# Fitting a minibinder to a greasy patch ringed by charges

This site on a putative lysozyme asks a binder to cover a small hydrophobic patch while accommodating the acidic and basic side chains around it, along with the exposed backbone of a neighbouring strand. Every structure and binding effect here comes from a model, so none is an experimental finding.

Target sequence: MSKYLISIEDSIKDILSTPIGSRVMLPQYGSRLFELIDRRVNDEFRADLSYFVIEAVQRWEKRVQIDEVKLISLRDHKLSFKILLTNGKEIGVEI

Starting minibinder, 82 residues: GKEEREKRIEKAIEALRKRNPNVDEEKVRNLLNSLLESKEAYYKGKYVLKLLALGIEVRSLLNVLGISSKELVRFMKEAREQ

Predicted complex (target, then binder):
């Protein structure tokens, strides 16, 4: 990993794992994914997962866009999903 | 035109089939047609969210609608945060 430029993968993981409001100096930074932890997994959940990921990445990581978001699991307060990026990379994310 | 629209819809379904072969393609086709016929951001957003829940690729939606990612987010925001 280059210390001089955060990788796209590390940037996305940081964005998605940061609750909006948790950074004192930049409270808009992050994602709404933590709103999903207490919810039932249904079609609305899957839609909101995609929406929250696309919204956060579109706002904070300009080098790529999201092609697909796929839920893997929500178990024991851990939300696991995969993201396909426009650069061809697939990223596994857990929060 | 209708022919160009149909081609975009079929490409989106083909991409979906490759990654999600068990999806109800007729349901997806009906939702894509409803999306294209809707005129208000609120209803566009509702159809987009349903399609995403079924596993359609974001790129496919952008291509079908001819819009940017920013506009797609705006539609979804209108539907969810009414």

The patch centres on target Y51 and I54, and the strand carries target D67 and E68. All substitutions are in the binder, and each mutant is built on the running best and compared with it.

## The periphery and the strand contacts

The first mutant changes K to R at position 27, where the helix 2 lysine has no persistent target contact. The substitution is predicted to be neutral. Arginine finds no lasting partner either, which probably explains why.

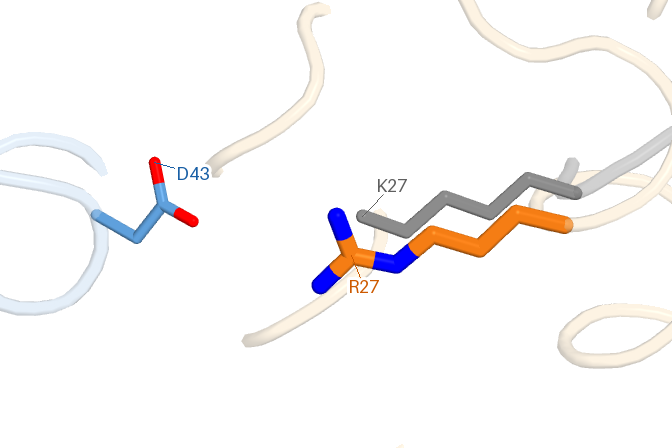
K to R at position 27 is shown with target D43, with the old side chain gray, the new one orange and the target blue. The close-ups each come from a single predicted structure, whose polar contacts are dashed; a bond that most other predictions lack is treated as absent in the text.

Next come R to Y at position 19 and G to Y at position 55. Binder R19 forms salt bridges with target E68 and E90, while the loop glycine only grazes E68. The modelled interaction is about unchanged, and the starting design stays. Y19 rests against target E68 and Y55 against target R46 and K70, so new packing may offset the lost bridges.

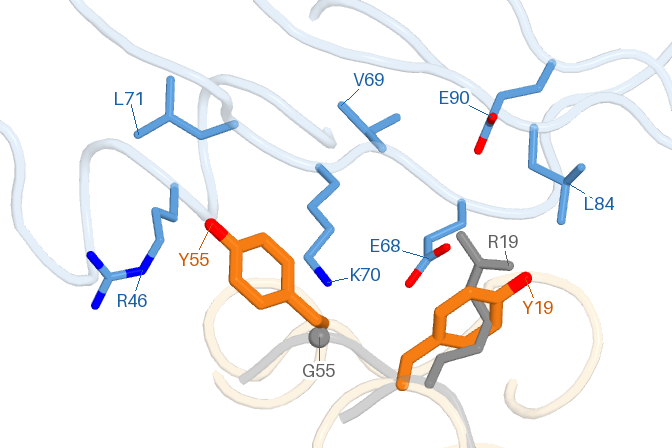
R to Y at position 19 and G to Y at position 55 appear with target R46, E68, K70 and E90.

## Helix 5 over the hydrophobic patch

M to K at position 76 replaces a methionine lying against target Y51 and I54. This is predicted to destabilize the complex severely. No reliable binding arrangement emerges, plausibly because burying a charge on this patch is costly.

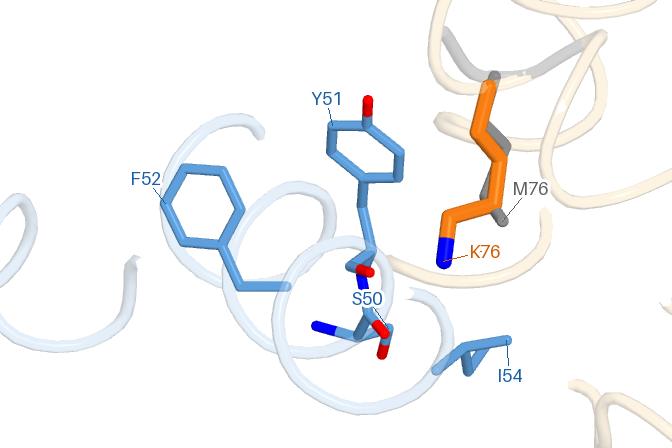
M to K at position 76 is overlaid on the earlier pose beside target Y51 and I54.

V to L at position 73 enlarges a residue touching target I54 and E55. The mutant comes out ahead in the prediction and becomes the running best. Leucine contacts target Y51, E55 and Q58, and binder S69 gains a hydrogen bond to target Q65. The longer side chain seems to fit the target helix better.

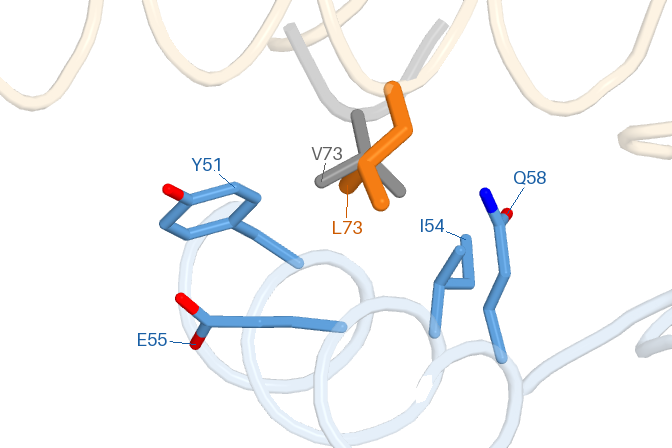
V to L at position 73 is shown with target Y51, I54, E55 and Q58.

## The strand edge and its surroundings

R to S at position 59 replaces a helix 4 arginine that forms a salt bridge with target D67. The modelled interaction gets stronger, so S59 is carried forward with L73. Serine hydrogen bonds to D67 through both backbone and side chain, and binder R19 gains a backbone hydrogen bond with target K70. A short donor may hold this carboxylate more economically than a flexible arginine.

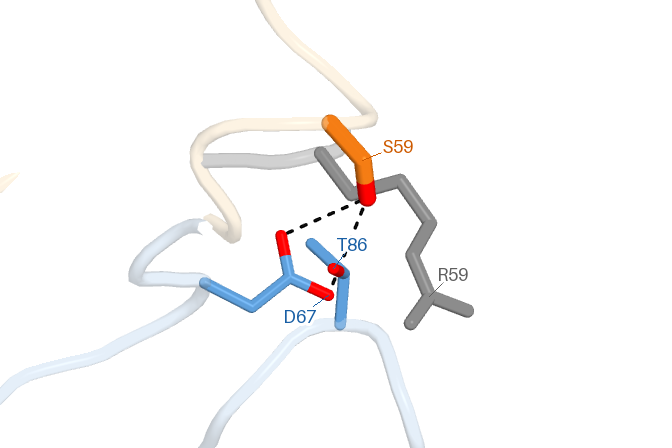
R to S at position 59 is shown with target D67 and T86.

K to R at position 70 alters a helix 5 residue with no regular target partner. It is predicted to be strongly deleterious. Arginine merely brushes target Q58, and the contacts do not explain the loss.

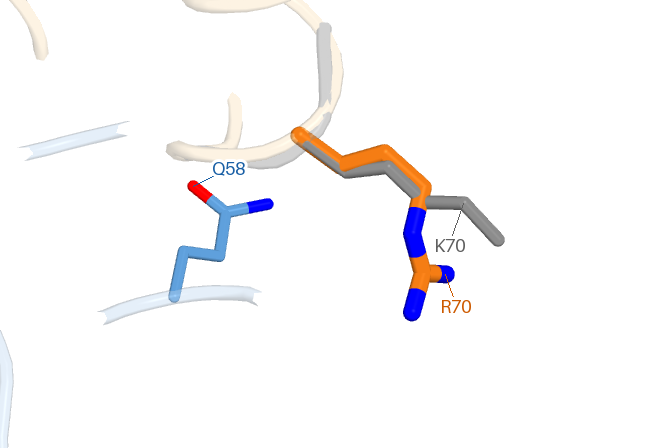
K to R at binder position 70 appears beside target Q58.

V to I at position 58 adds a carbon where valine sits against target I66 and D67, bonded backbone to backbone with D67. The modelled interaction gets weaker. Isoleucine keeps those contacts and reaches target I54, but the bond between binder R19 and target K70 disappears. Extra bulk may shift the binder.

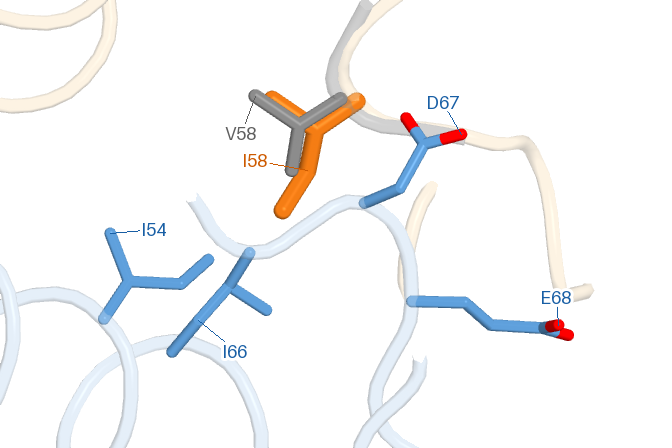
V to I at position 58 is shown with target I54, I66 and D67.

## The charged rim

R to K at position 19 is paired with E to M at position 81. Binder R19 bridges to target E68 and E90, while E81 pairs with target R32 and hydrogen bonds to Y51. The mutant falls far behind in the prediction. Lysine keeps only the E68 bridge and methionine has no lasting contact, so either loss could be responsible.

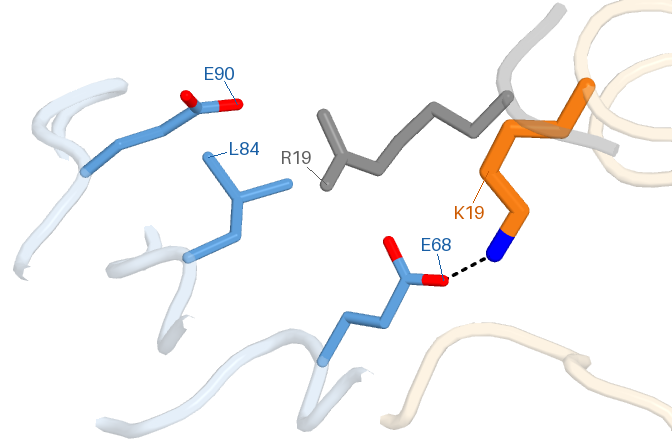
R to K at position 19 is shown with target E68, L84 and E90.

Another mutant combines A to N at position 53 with R to M at position 80. The alanine nestles against target R46 and A47, and the arginine lies on target Y51 and bridges to D48. Together they are predicted to destabilize the complex greatly, and the binder cannot be placed with confidence. Crowding and a lost salt bridge are both plausible causes.

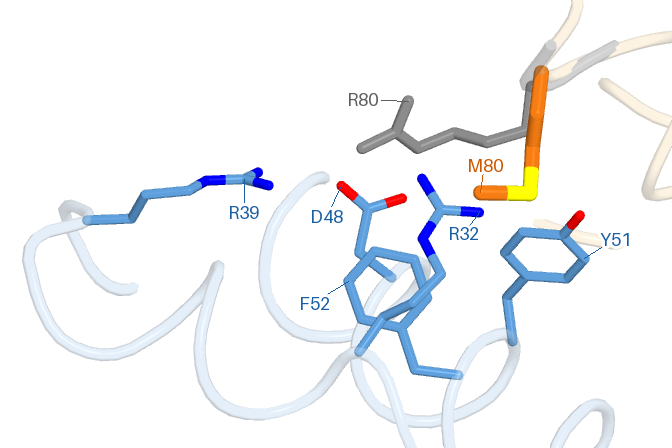
R to M at position 80 is overlaid on the earlier pose near target D48 and Y51.

K to A at position 77 shortens a lysine that leans on target Y51. The modelled interaction becomes much weaker. Alanine hardly reaches the ring, and binder L49 and M76 also lose packing, suggesting that lysine's hydrocarbon stem helps seat the interface.

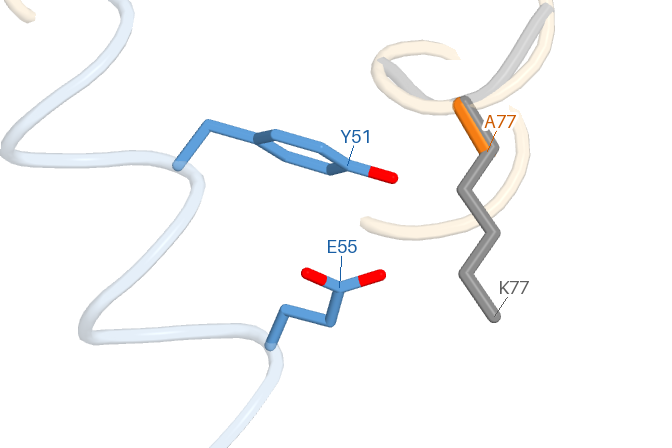
K to A at position 77 appears with target Y51 and E55.

R to E at position 19 reverses the charge facing target E68 and E90. The predicted effect is highly deleterious. Glutamate pairs with target K70 but sits near the acidic E68, where repulsion probably adds to the cost of losing arginine's contacts.

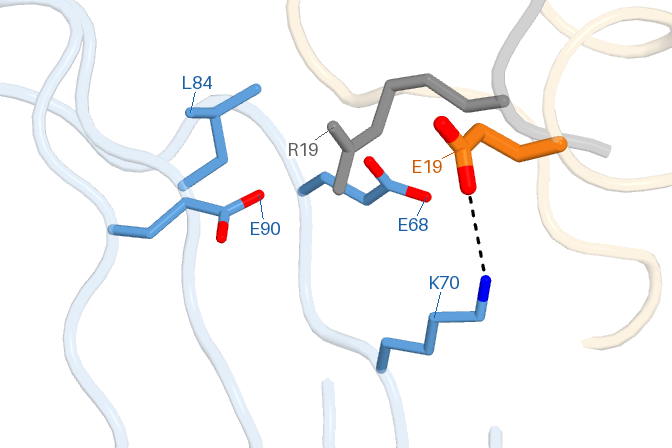
R to E at position 19 is shown with target E68, K70 and E90.

## Packing along the target helix

V to K at position 58 comes with M to W at position 76. The valine touches target I66 and D67, and the methionine covers target Y51 and I54. This mutant lands far behind in the prediction, with no dependable docking geometry. Both replacements may be too large, though their effects cannot be separated.

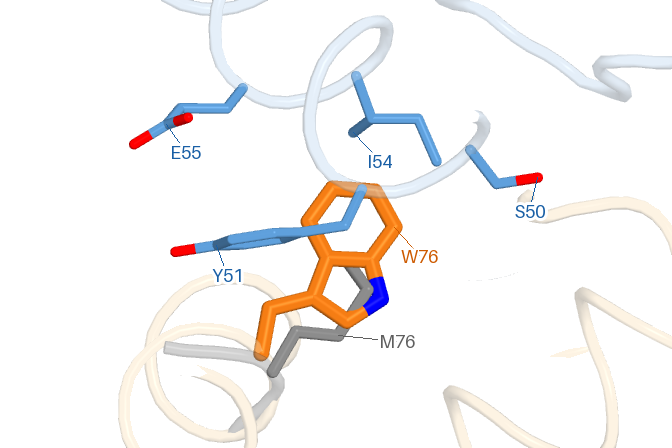
M to W at position 76 is overlaid on the earlier pose with target Y51 and I54.

L to I at position 49 is tested with K to H at position 70. The helix 3 leucine contacts target A47 and Y51, while the lysine has no steady partner. A large destabilization is predicted, and the binder's placement is uncertain. Isoleucine's branching near the backbone may fit poorly, but histidine could also be responsible.

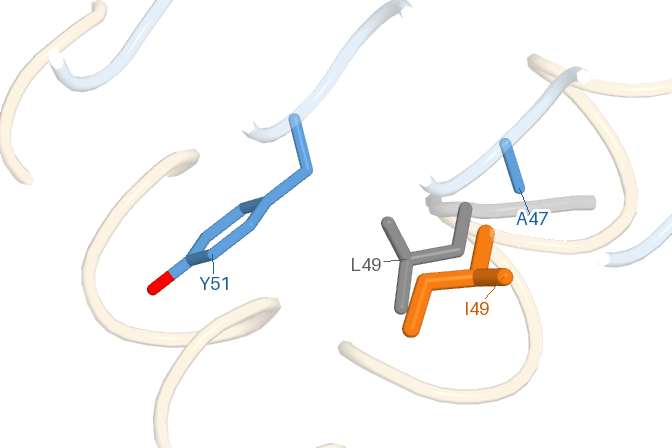
L to I at position 49 is shown with target A47 and Y51.

L to M at position 49 changes only that leucine on target A47 and Y51. The modelled interaction weakens sharply. Methionine retains A47 but misses Y51, and binder M76 leaves target I54, so leucine's particular shape appears to matter.

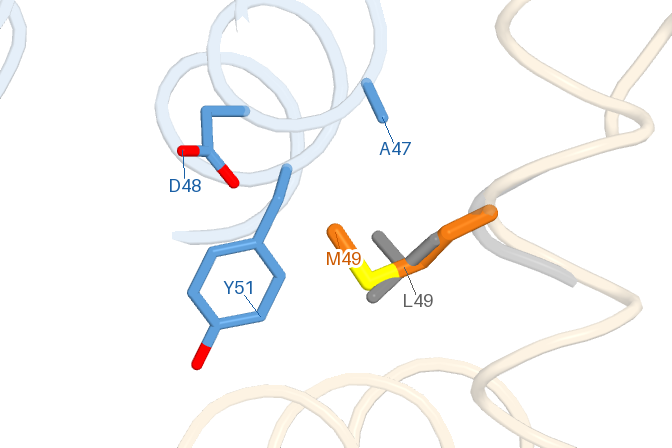
L to M at position 49 appears with target A47, D48 and Y51.

V to W at position 58 puts a large ring where valine meets target I66 and D67. It is predicted to be very deleterious. Tryptophan keeps the backbone pairing but trades target I66 for I54, while binder M76 and K77 lose packing. As with isoleucine, added bulk probably disturbs the fit elsewhere.

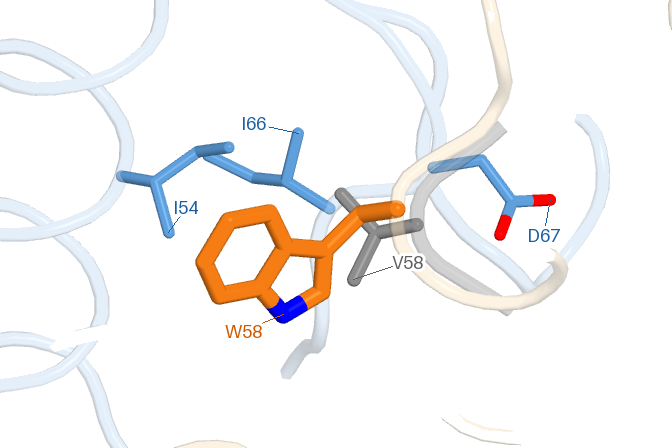
V to W at position 58 is shown with target I54, I66 and D67.

## The flanks of helix 5

E to K at position 81 replaces the glutamate that engages target R32 and Y51. The prediction puts this mutant far behind. Lysine holds neither partner, consistent with a need for a carboxylate that complements the arginine and accepts the tyrosine's hydrogen bond.

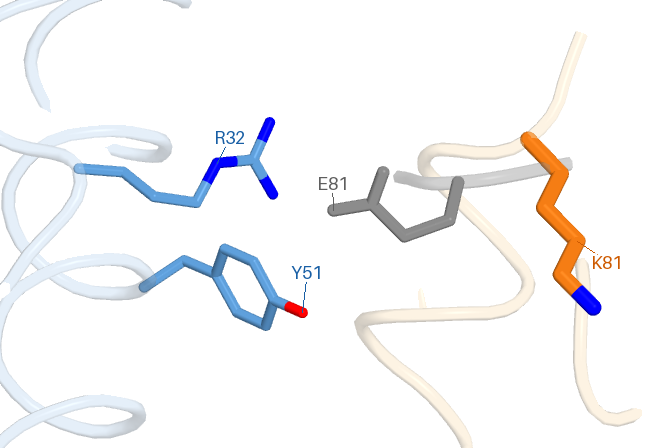
E to K at position 81 is shown with target R32 and Y51.

E to D at position 57 accompanies R to H at position 80. The loop glutamate touches target D67, and the arginine contacts target D48 and Y51. The pair is predicted to destabilize the complex substantially. Aspartate stays near D67's like charge without packing against it, while histidine touches target Y51 and F52 and offers D48 only a hydrogen bond. Binder R19 also loses target E90, so poorer charge pairing is a possible cause.

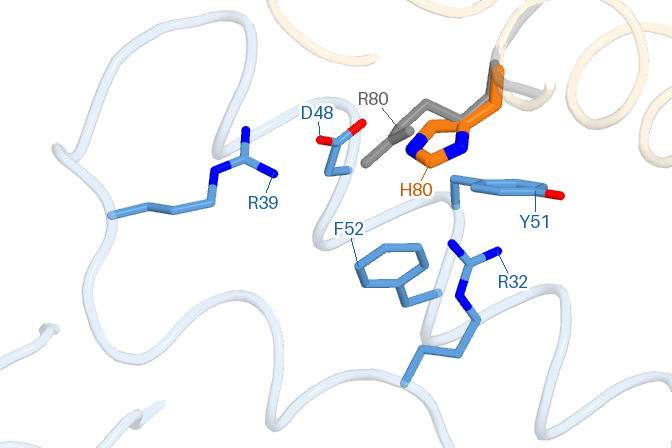
R to H at position 80 appears with target D48, Y51 and F52.

S to Y at position 69 is combined with K to D at position 70. The serine hydrogen bonds to target Q65, and the lysine has no persistent contact. The pair is predicted to be beneficial and is kept. Tyrosine lies against target I54, Q58, Q65 and I66 and hydrogen bonds to the I66 backbone, although binder V58 loses its I66 contact. Aspartate hydrogen bonds to target Q58. Either substitution, or both, could supply the gain.

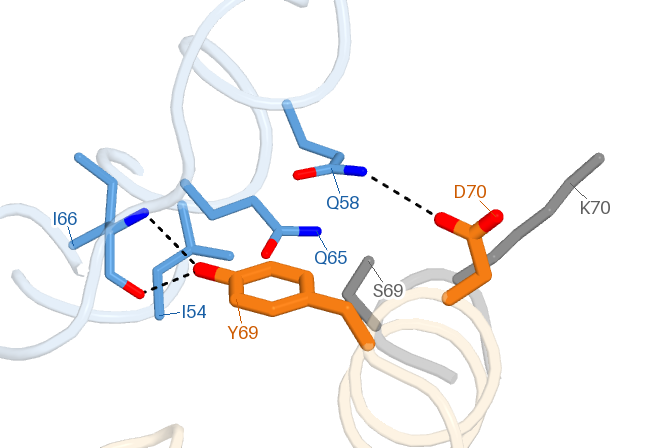
S to Y at position 69 and K to D at position 70 appear with target I54, Q58, Q65 and I66.

## The whole interface

The overall best design carries S59, Y69, D70 and L73, and comes out far ahead of the start in the prediction.

Its sequence: GKEEREKRIEKAIEALRKRNPNVDEEKVRNLLNSLLESKEAYYKGKYVLKLLALGIEVSSLLNVLGISYDELLRFMKEAREQ

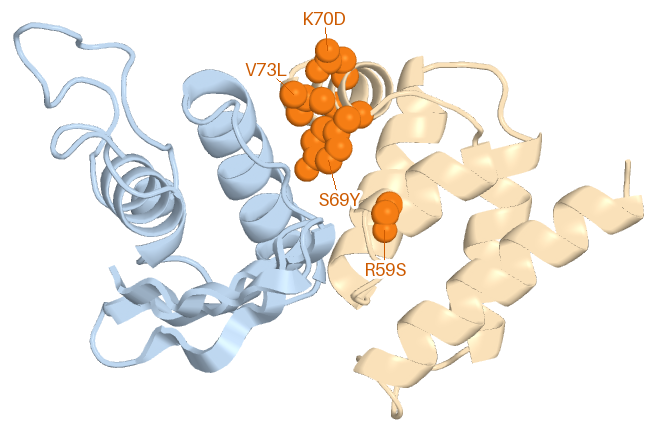
The final complex shows the target in pale blue and the binder in pale orange, with side chains that differ from the start as orange spheres.

The predictions favor surrounding target Y51 with well-fitted aliphatic chains: binder L49, L73, M76 and the stem of K77. At the strand edge, they favor a compact valine at position 58 and a small hydrogen bond donor at 59. Tyrosine at 69 and aspartate at 70 extend the interface, though they are supported only as a pair.

Around the rim, the preferred charges are binder E81 facing target R32, R19 facing target E68 and E90, and probably R80 facing target D48, although R80 is never changed alone. The predictions argue against reversing the charge at 19 or 81, placing a charge at 76, trimming 77, enlarging 58, reshaping 49 or putting arginine at 70.